Side-chain recognition at the surface of an AMP-binding enzyme C-terminal domain

Target, an AMP-binding enzyme C-terminal domain-containing protein from Eubacteriales: MSIDSTEIHSEVRELEEIISLIQGVSDVVVISVHQSSGDSLLRAFVETEENNGLNAQSIINYCLRKSTRKCAPVSVTFGKIPRTPSGKVARQVLLEQFAVS

Starting minibinder, 63 residues: SMLRVKRKIARFLKRFPKFRKMFIEEYKIRLKENGGNEDDATWDIYMLMLRTIKPLKKAGLAQ

A model of the two together, with the target as the first chain:
């Protein structure tokens, strides 16, 4: 049994915690995207408070500095994170909303 | 491990008991939706806690 998905969950969780604790971040979701090569890439979607001054590269650099495996998302996209009333991420809405952009 | 995360959740709910019922119900919902994976449900609740505590800090109700 291959456990690559378990390692991805650990990296996703670590990055979500790291990013969520940045001042000015109000919400975050990190998604693993499978490549045809079999590798996985991590994309972060970040909701920020107004007038905070955060940018994608600074978040990526911070993740590289703070993470235990020197991992970071390959992209950081800012916007409102669509969640169901139960708080679960509406993944299809998220992907459609940001794939057009 | 999840023990660290569970401790942080427990401390939050002890300090802000008004959220206890909501968090218990959300945990049950997540557990049902994910087929009984307690670690995933616990993580979801931890992230909910982090989202919940920020407005409280901004209002001066939490550290």
């Amino acid at each position: 049994m291959s456990i690559d998905s378990t390692e991805i969950h650990s990296e996703v969780r670590e990055l979500e915690e790291i990013i969520s604790l940045i001042q000015g971040v109000s919400d975050v979701v990190v998604i693993s995207v499978h490549q045809s090569s079999g590798d996985s890439l991590l994309r972060a979607f970040v909701e920020t408070e107004e007038n905070n001054g955060l940018n994608a590269q600074s978040i990526i650099n911070y993740c590289l500095r703070k993470s235990t495996r020197k991992c970071a998302p390959v992209s950081v996209t800012f916007g409102k994170i669509p969640r169901t009333p139960s708080g679960k991420v509406a993944r299809q809405v998220l992907l459609e909303q940001f794939a057009v952009s | 491990s999840m023990l660290r995360v569970k401790r942080k959740i427990a401390r939050f709910l002890k300090r802000f008991p008004k959220f206890r019922k909501m968090f218990i119900e959300e945990y049950k919902i997540r557990l049902k939706e994910n087929g009984g994976n307690e670690d995933d449900a616990t993580w979801d609740i931890y992230m909910l806690m982090l989202r919940t505590i920020k407005p409280l800090k901004k209002a001066g109700l939490a550290q």

The site has three parts. A target helix presents His9, Arg13, Glu16, Glu17, Ser20 and Leu21. The chain then runs through a loop, Ile22 to Val25, into a strand bearing Ser26, Asp27 and Val28. A second loop supplies Arg83, Pro85, Ser86, Gly87 and Lys88. The binder starts with its third helix against the target's helix and strand, its second helix beside the Ser86 loop, and Arg4 of its first helix paired with target Glu17.

All structures and binding effects described here are computed, and none has been measured. Replacements are always in the binder, and each design is made from and compared with the baseline, the best sequence up to that point.

1. Asp39 to Gln and Leu50 to Lys, both in the third helix, give a large predicted loss. In the baseline, Asp39 lies at the fringe of target Arg13, while Leu50 just reaches target Ser20 and Leu21. The new design has no reliable placement on the target. Removing a negative charge near arginine or putting a positive one beside leucine could be costly, but the two effects cannot be separated.

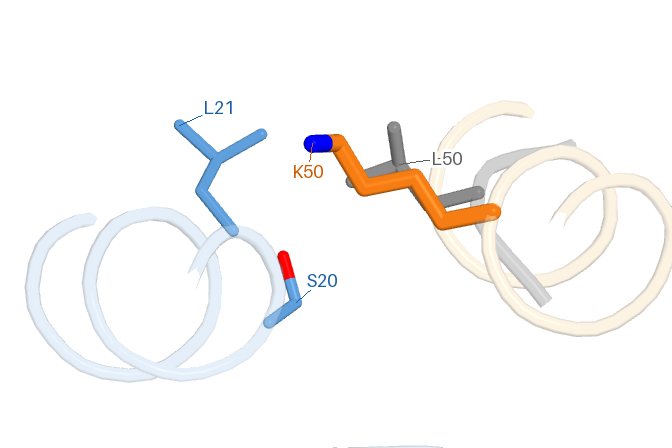
Leu50 to Lys beside target Ser20 and Leu21, with the old side chain gray, the new one orange and target residues blue. Each close-up shows one of several predicted models, with close polar atoms joined by dashes; the text counts only contacts that most of the models share.

2. Trp43 to Phe, Tyr46 to Pro and Leu50 to Lys make a far poorer predicted binder. Trp43 lies against target Arg13 and Glu17 and hydrogen-bonds to Glu16, while Tyr46 both rests on and hydrogen-bonds to Glu17. Neither new side chain at 43 or 46 can donate such a bond, and proline tends to break a helix. Any of these changes could explain why the complex becomes uncertain.

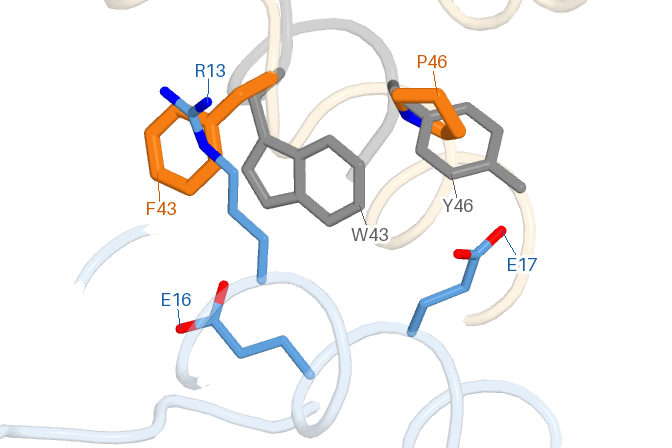
Trp43 to Phe and Tyr46 to Pro, with target Arg13, Glu16 and Glu17.

3. With Glu26 to Arg alone, predicted affinity decreases sharply. Glu26, in the second helix, rests against target Ser86, and with arginine the binder finds no convincing orientation. The bulky guanidinium group may fit poorly against this loop, although no dependable structure is available to show it.

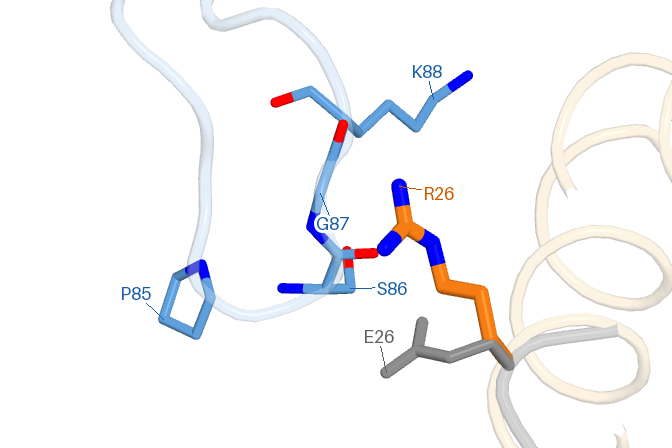
Glu26 to Arg beside the target loop from Pro85 to Lys88.

4. Glu26 to Leu with Thr52 to Leu is expected to hurt greatly. Glu26 touches target Ser86, whereas Thr52, in the third helix, has no lasting contact with the target. No clear binding arrangement emerges. Leucine offers no hydrogen bond to a loop with exposed polar groups, which may matter, but an effect of position 52 on the binder's own fold is also possible.

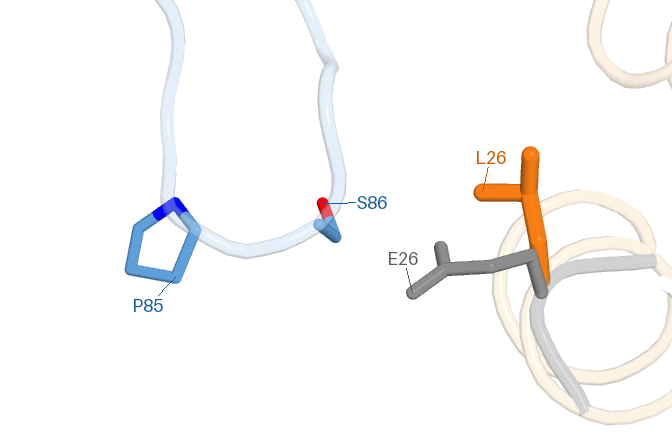
Glu26 to Leu near target Pro85 and Ser86.

5. A large predicted loss follows Glu26 to Met, Tyr46 to Ile and Leu50 to Phe. These replacements put nonpolar groups where the baseline meets target Ser86, Glu17 and, lightly, Ser20 and Leu21. The hydroxyl that bonds to Glu17 is gone, and the binder's position is unresolved. Added hydrophobicity appears not to compensate, and the starting sequence remains the baseline.

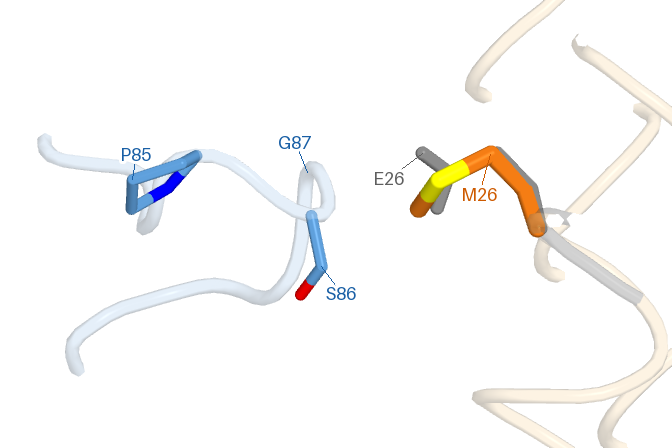
Glu26 to Met near target Pro85, Ser86 and Gly87.

6. Asp40 to Glu and Arg51 to Met, in the third helix, are predicted to impair binding. Asp40 forms a salt bridge with target Arg13, and Arg51 lies against target Asp27 and Arg83. Methionine removes a positive charge near Arg83, but also an attraction to Asp27, while glutamate keeps its charge at a longer reach. The resulting complex is too uncertain to show which matters.

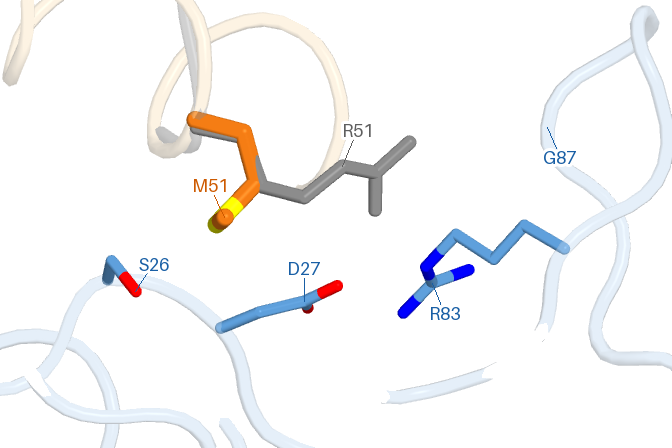
Arg51 to Met among target Ser26, Asp27, Arg83 and Gly87.

7. With Glu25 to Ser and Asp39 to Ser, predicted affinity increases. Position 25, in the second helix, stays clear of the target before and after. At position 39, a marginal approach to target Arg13 becomes a hydrogen bond. A short hydroxyl side chain may meet the arginine at a better angle, though the pair also removes negative charge and neither replacement is tested alone. This design becomes the baseline.

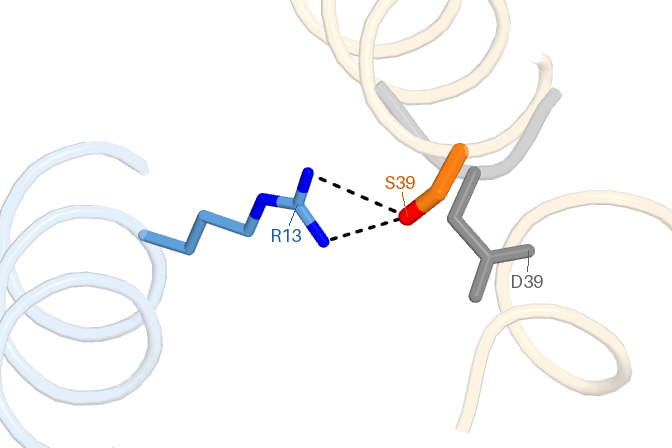
Asp39 to Ser beside target Arg13.

8. Ile24 to Lys, Glu26 to Lys and Gly35 to Lys produce a large predicted gain. Positions 24, in the second helix, and 35, in a loop, make no regular target contact in either form. Glu26 only grazes target Ser86 in this baseline, but Lys26 lies against it and hydrogen-bonds to the backbone of target Pro85. Binder Ile29 and Arg30 also settle against Ser86, and Glu33 gains a hydrogen bond to it. Lysine's slender chain and terminal donor plausibly suit this loop. Positive charge alone seems insufficient, given the result with arginine in the starting sequence. The credit belongs to the three replacements together, and all are carried forward.

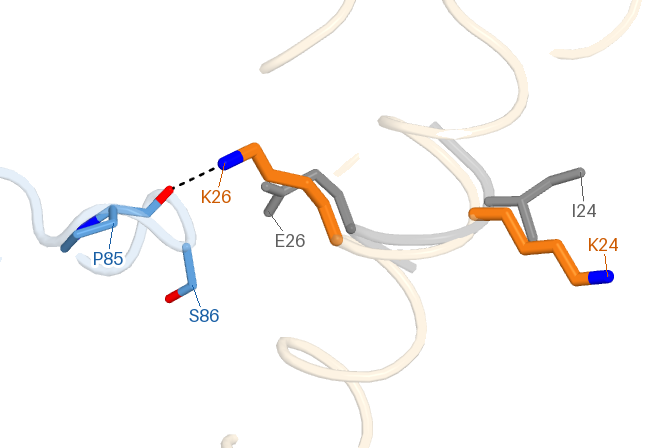
Glu26 to Lys and Ile24 to Lys, with target Pro85 and Ser86.

9. Asp40 to Gln with Lys54 to Ile is predicted to impair binding severely. Asp40 is the charged partner of target Arg13. Lys54, farther along the third helix, hydrogen-bonds to the backbone of target Ser20, Ile22 and Val25, where the target helix ends. Glutamine cannot form the salt bridge and isoleucine cannot supply those bonds. With both ends of the contact altered, no trustworthy complex is obtained.

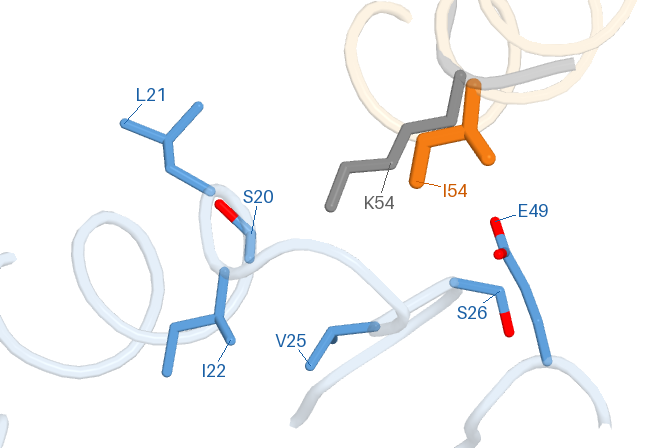
Lys54 to Ile near target Ser20, Leu21, Ile22 and Val25.

10. Tyr46 to Leu and Arg51 to Met make a much poorer predicted binder. Tyr46 hydrogen-bonds to target Glu17, and in this baseline Arg51 forms a salt bridge with target Asp27 despite the nearby Arg83. Both acidic residues are offered nonpolar partners instead, and the binder no longer docks in a well-defined way. Either change may be responsible.

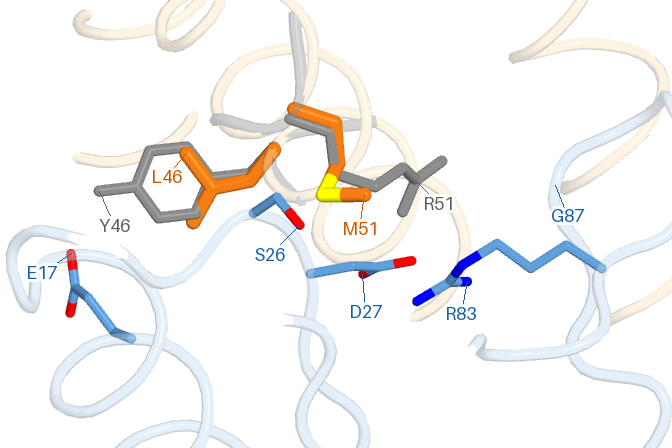
Arg51 to Met and Tyr46 to Leu, with target Glu17, Asp27 and Arg83.

11. Lys54 to Leu, on its own, is expected to hurt greatly. The lysine's bonds to the backbone of target Ser20, Ile22 and Val25 cannot be made by leucine, and the binding mode becomes uncertain. Carbonyl oxygens at the end of a helix lack their usual partners and welcome a positively charged donor. This single replacement suggests that the lysine anchors the binder by capping them.

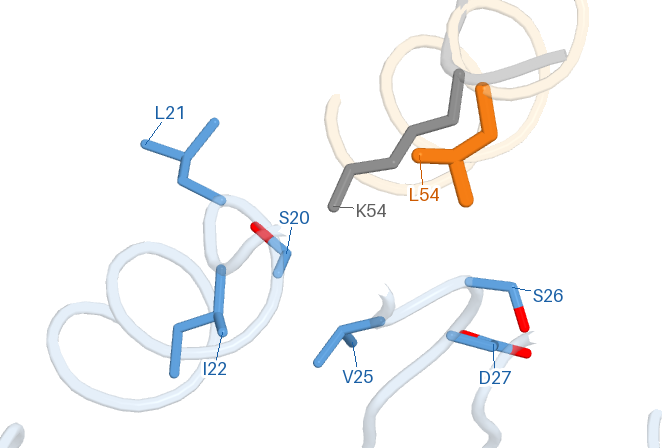
Lys54 to Leu near target Ser20, Ile22 and Val25.

12. Predicted affinity decreases steeply with Lys26 to Gln, Trp43 to Asp and Lys54 to Tyr. The original residues engage the target's Pro85 backbone, its helix face and its helix end, respectively. Aspartate also puts negative charge near target Glu16 and Glu17 in place of a broad ring. No credible complex results, and the loss cannot be assigned to one position.

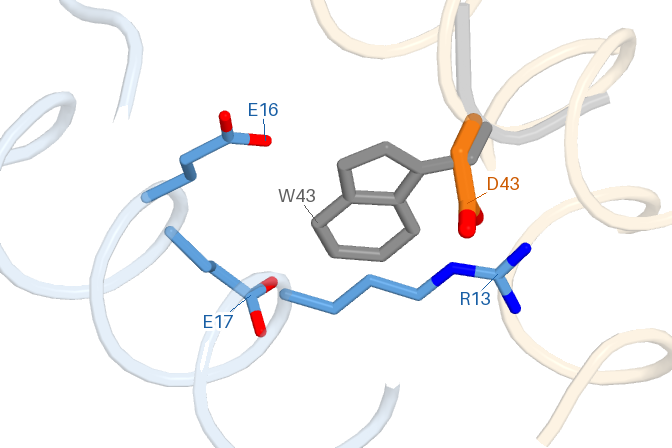
Trp43 to Asp facing target Arg13, Glu16 and Glu17.

13. Pro55 to Lys is expected to help. Neither residue keeps contact with the target, but the neighboring binder Lys54 now also rests on target Val25. Meanwhile, binder Arg51 loses its salt bridge to target Asp27, and binder Lys58 loses its contact and salt bridge with target Glu49. The contacts alone do not explain the gain; removing proline may let the third helix hold Lys54 more favorably. This design is the new baseline.

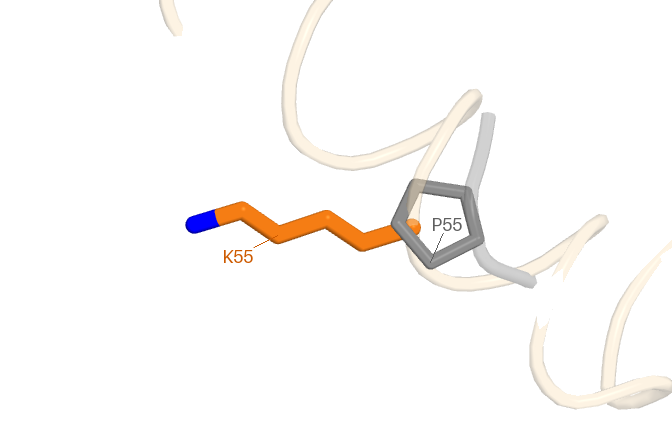
Pro55 to Lys, with no target residue close enough to be drawn.

14. Arg4 to Asn with Leu50 to Met leaves predicted affinity essentially unchanged. Asn4 gives up the salt bridge to target Glu17, while Met50 lies more fully against target Ser20 and Leu21 than leucine does. Binder Lys26 and Lys54 also pick up contact with target Ser86 and Ser26, respectively. The gains may offset the lost bridge, or all may be minor. The baseline is retained.

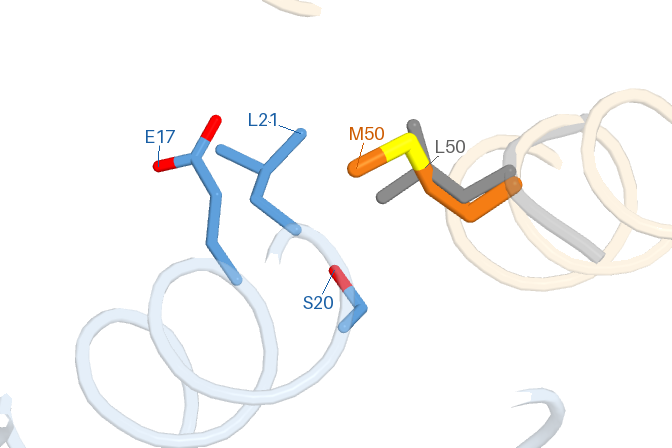
Leu50 to Met beside target Glu17, Ser20 and Leu21.

15. Leu50 to Phe and Lys54 to Ala bring a large predicted loss. The binder shifts, so that Phe50 meets target Gly53 instead of Ser20 and Leu21, and Ala54 merely brushes target Gln23. The lysine's backbone bonds disappear, as does a backbone hydrogen bond from binder Ser39 to target Arg13. This fits an anchoring role for Lys54, although the larger ring at 50 may contribute.

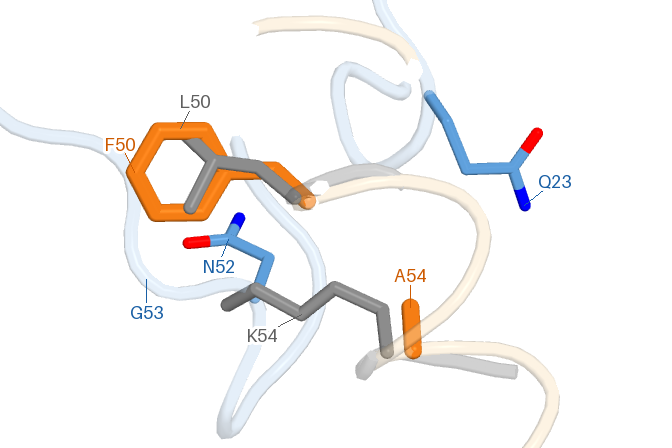
Lys54 to Ala and Leu50 to Phe, with target Gln23, Asn52 and Gly53.

16. Arg30 to Asp and Arg51 to Glu yield a far poorer predicted binder. Arg30 lies along target Ser86 and Lys88, and Arg51 along target Asp27 and Arg83. Acids might seem suited to the nearby positive charges, yet the binder's placement becomes doubtful. The shorter side chains may lose surface contact, and Glu51 could be repelled by Asp27.

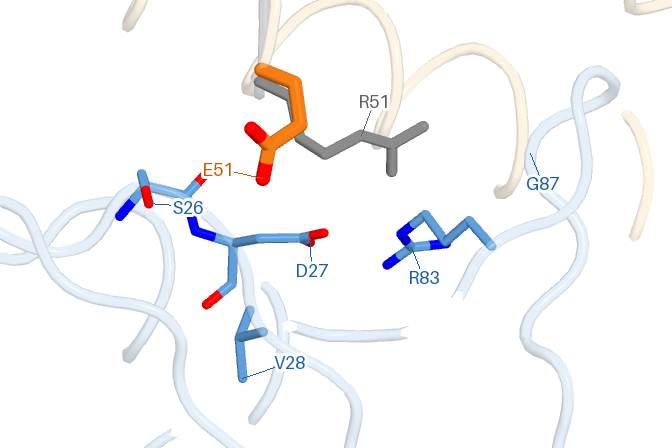
Arg51 to Glu near target Asp27, Val28 and Arg83.

17. Glu33 to Asn, in the second helix, is expected to hurt. Glutamate hydrogen-bonds to target Ser86, whereas asparagine only skims Ser86 and Lys88. Binder Arg30 gains a hydrogen bond to Ser86, apparently without making up the difference. The position seems to benefit from glutamate's reach, its charge or both.

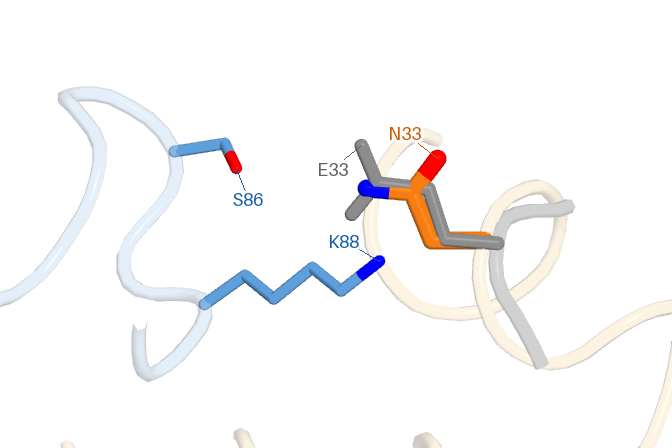
Glu33 to Asn beside target Ser86 and Lys88.

18. Lys54 to Tyr alone causes a large predicted loss. The baseline's bonds to the backbone of target Ser20, Ile22 and Val25, and its contact with Val25, give way to an ill-defined complex. Tyrosine can donate a hydrogen bond, but a neutral hydroxyl on a rigid ring probably cannot serve a cluster of carbonyls as a flexible ammonium group does.

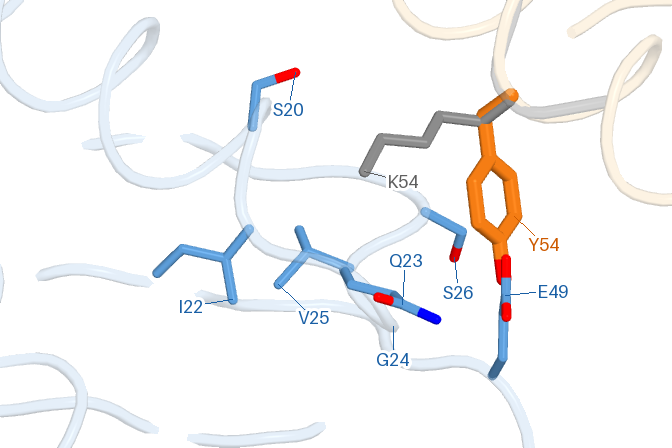
Lys54 to Tyr near target Ser20 and the loop from Ile22 to Val25.

19. Arg30 to Glu with Tyr46 to Glu is predicted to impair binding severely. Glu30 trades arginine's contact with target Ser86 and Lys88 for a salt bridge to Lys88. Glu46 loses hold of target Glu17, whose charge it now shares. The binder moves, bringing its Met2 against Glu17 and its Arg4 and Val5 against target Leu21. It loses the Lys8 bridge to Glu17, the Lys26 bond to Pro85 and the Ile29 contact with Ser86. The new salt bridge apparently cannot pay for this rearrangement.

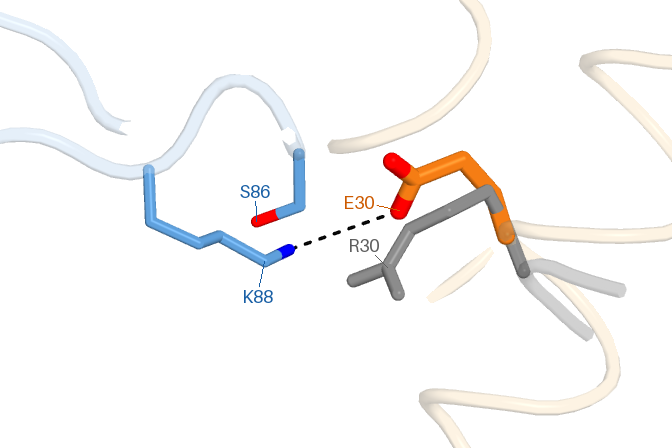
Arg30 to Glu beside target Ser86 and Lys88.

Design 13 is the best overall, a far better predicted binder than the start, with a confidently modelled interface. It carries Ile24 to Lys, Glu25 to Ser, Glu26 to Lys, Gly35 to Lys, Asp39 to Ser and Pro55 to Lys.

Final sequence: SMLRVKRKIARFLKRFPKFRKMFKSKYKIRLKENKGNESDATWDIYMLMLRTIKKLKKAGLAQ

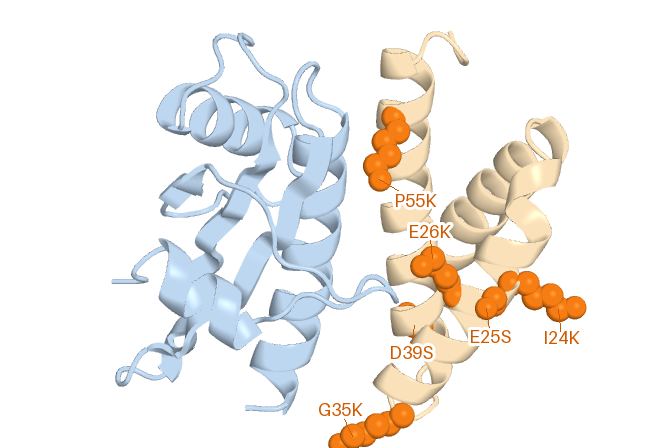
The final complex, with the target pale blue, the binder pale orange and side chains that differ from the start as orange spheres.

The predictions favor a binder that supplies well-placed polar partners to each part of this site. The clearest preference is for lysine at 54, capping the target backbone at Ser20, Ile22 and Val25, with lysine rather than proline beside it at 55. At the target's Ser86 loop, they favor glutamate at 33, together with a lysine at 26 reaching the Pro85 backbone and the contact surfaces of Ile29 and Arg30.

Along the target helix, the favored design has hydrogen-bonding aromatics, Trp43 and Tyr46, facing Glu16 and Glu17. Binder Met47 rests on Glu16, and Arg4 and Lys8 pair with Glu17, though Arg4 can be given up when Met50 comes with the change. Binder Ser39 and Asp40 hold target Arg13, with Asp40 also bonding to His9, and Arg51 lies across target Asp27 and Arg83. Support for these positions comes from modelled contacts and combined replacements, so their individual weights are uncertain.

The predictions argue against leucine or tyrosine at 54, arginine at 26 and asparagine at 33. They also disfavor combinations that put nonpolar groups in place of polar contacts, or acids at 30, 43, 46 and 51, even where a neighboring target charge looks inviting.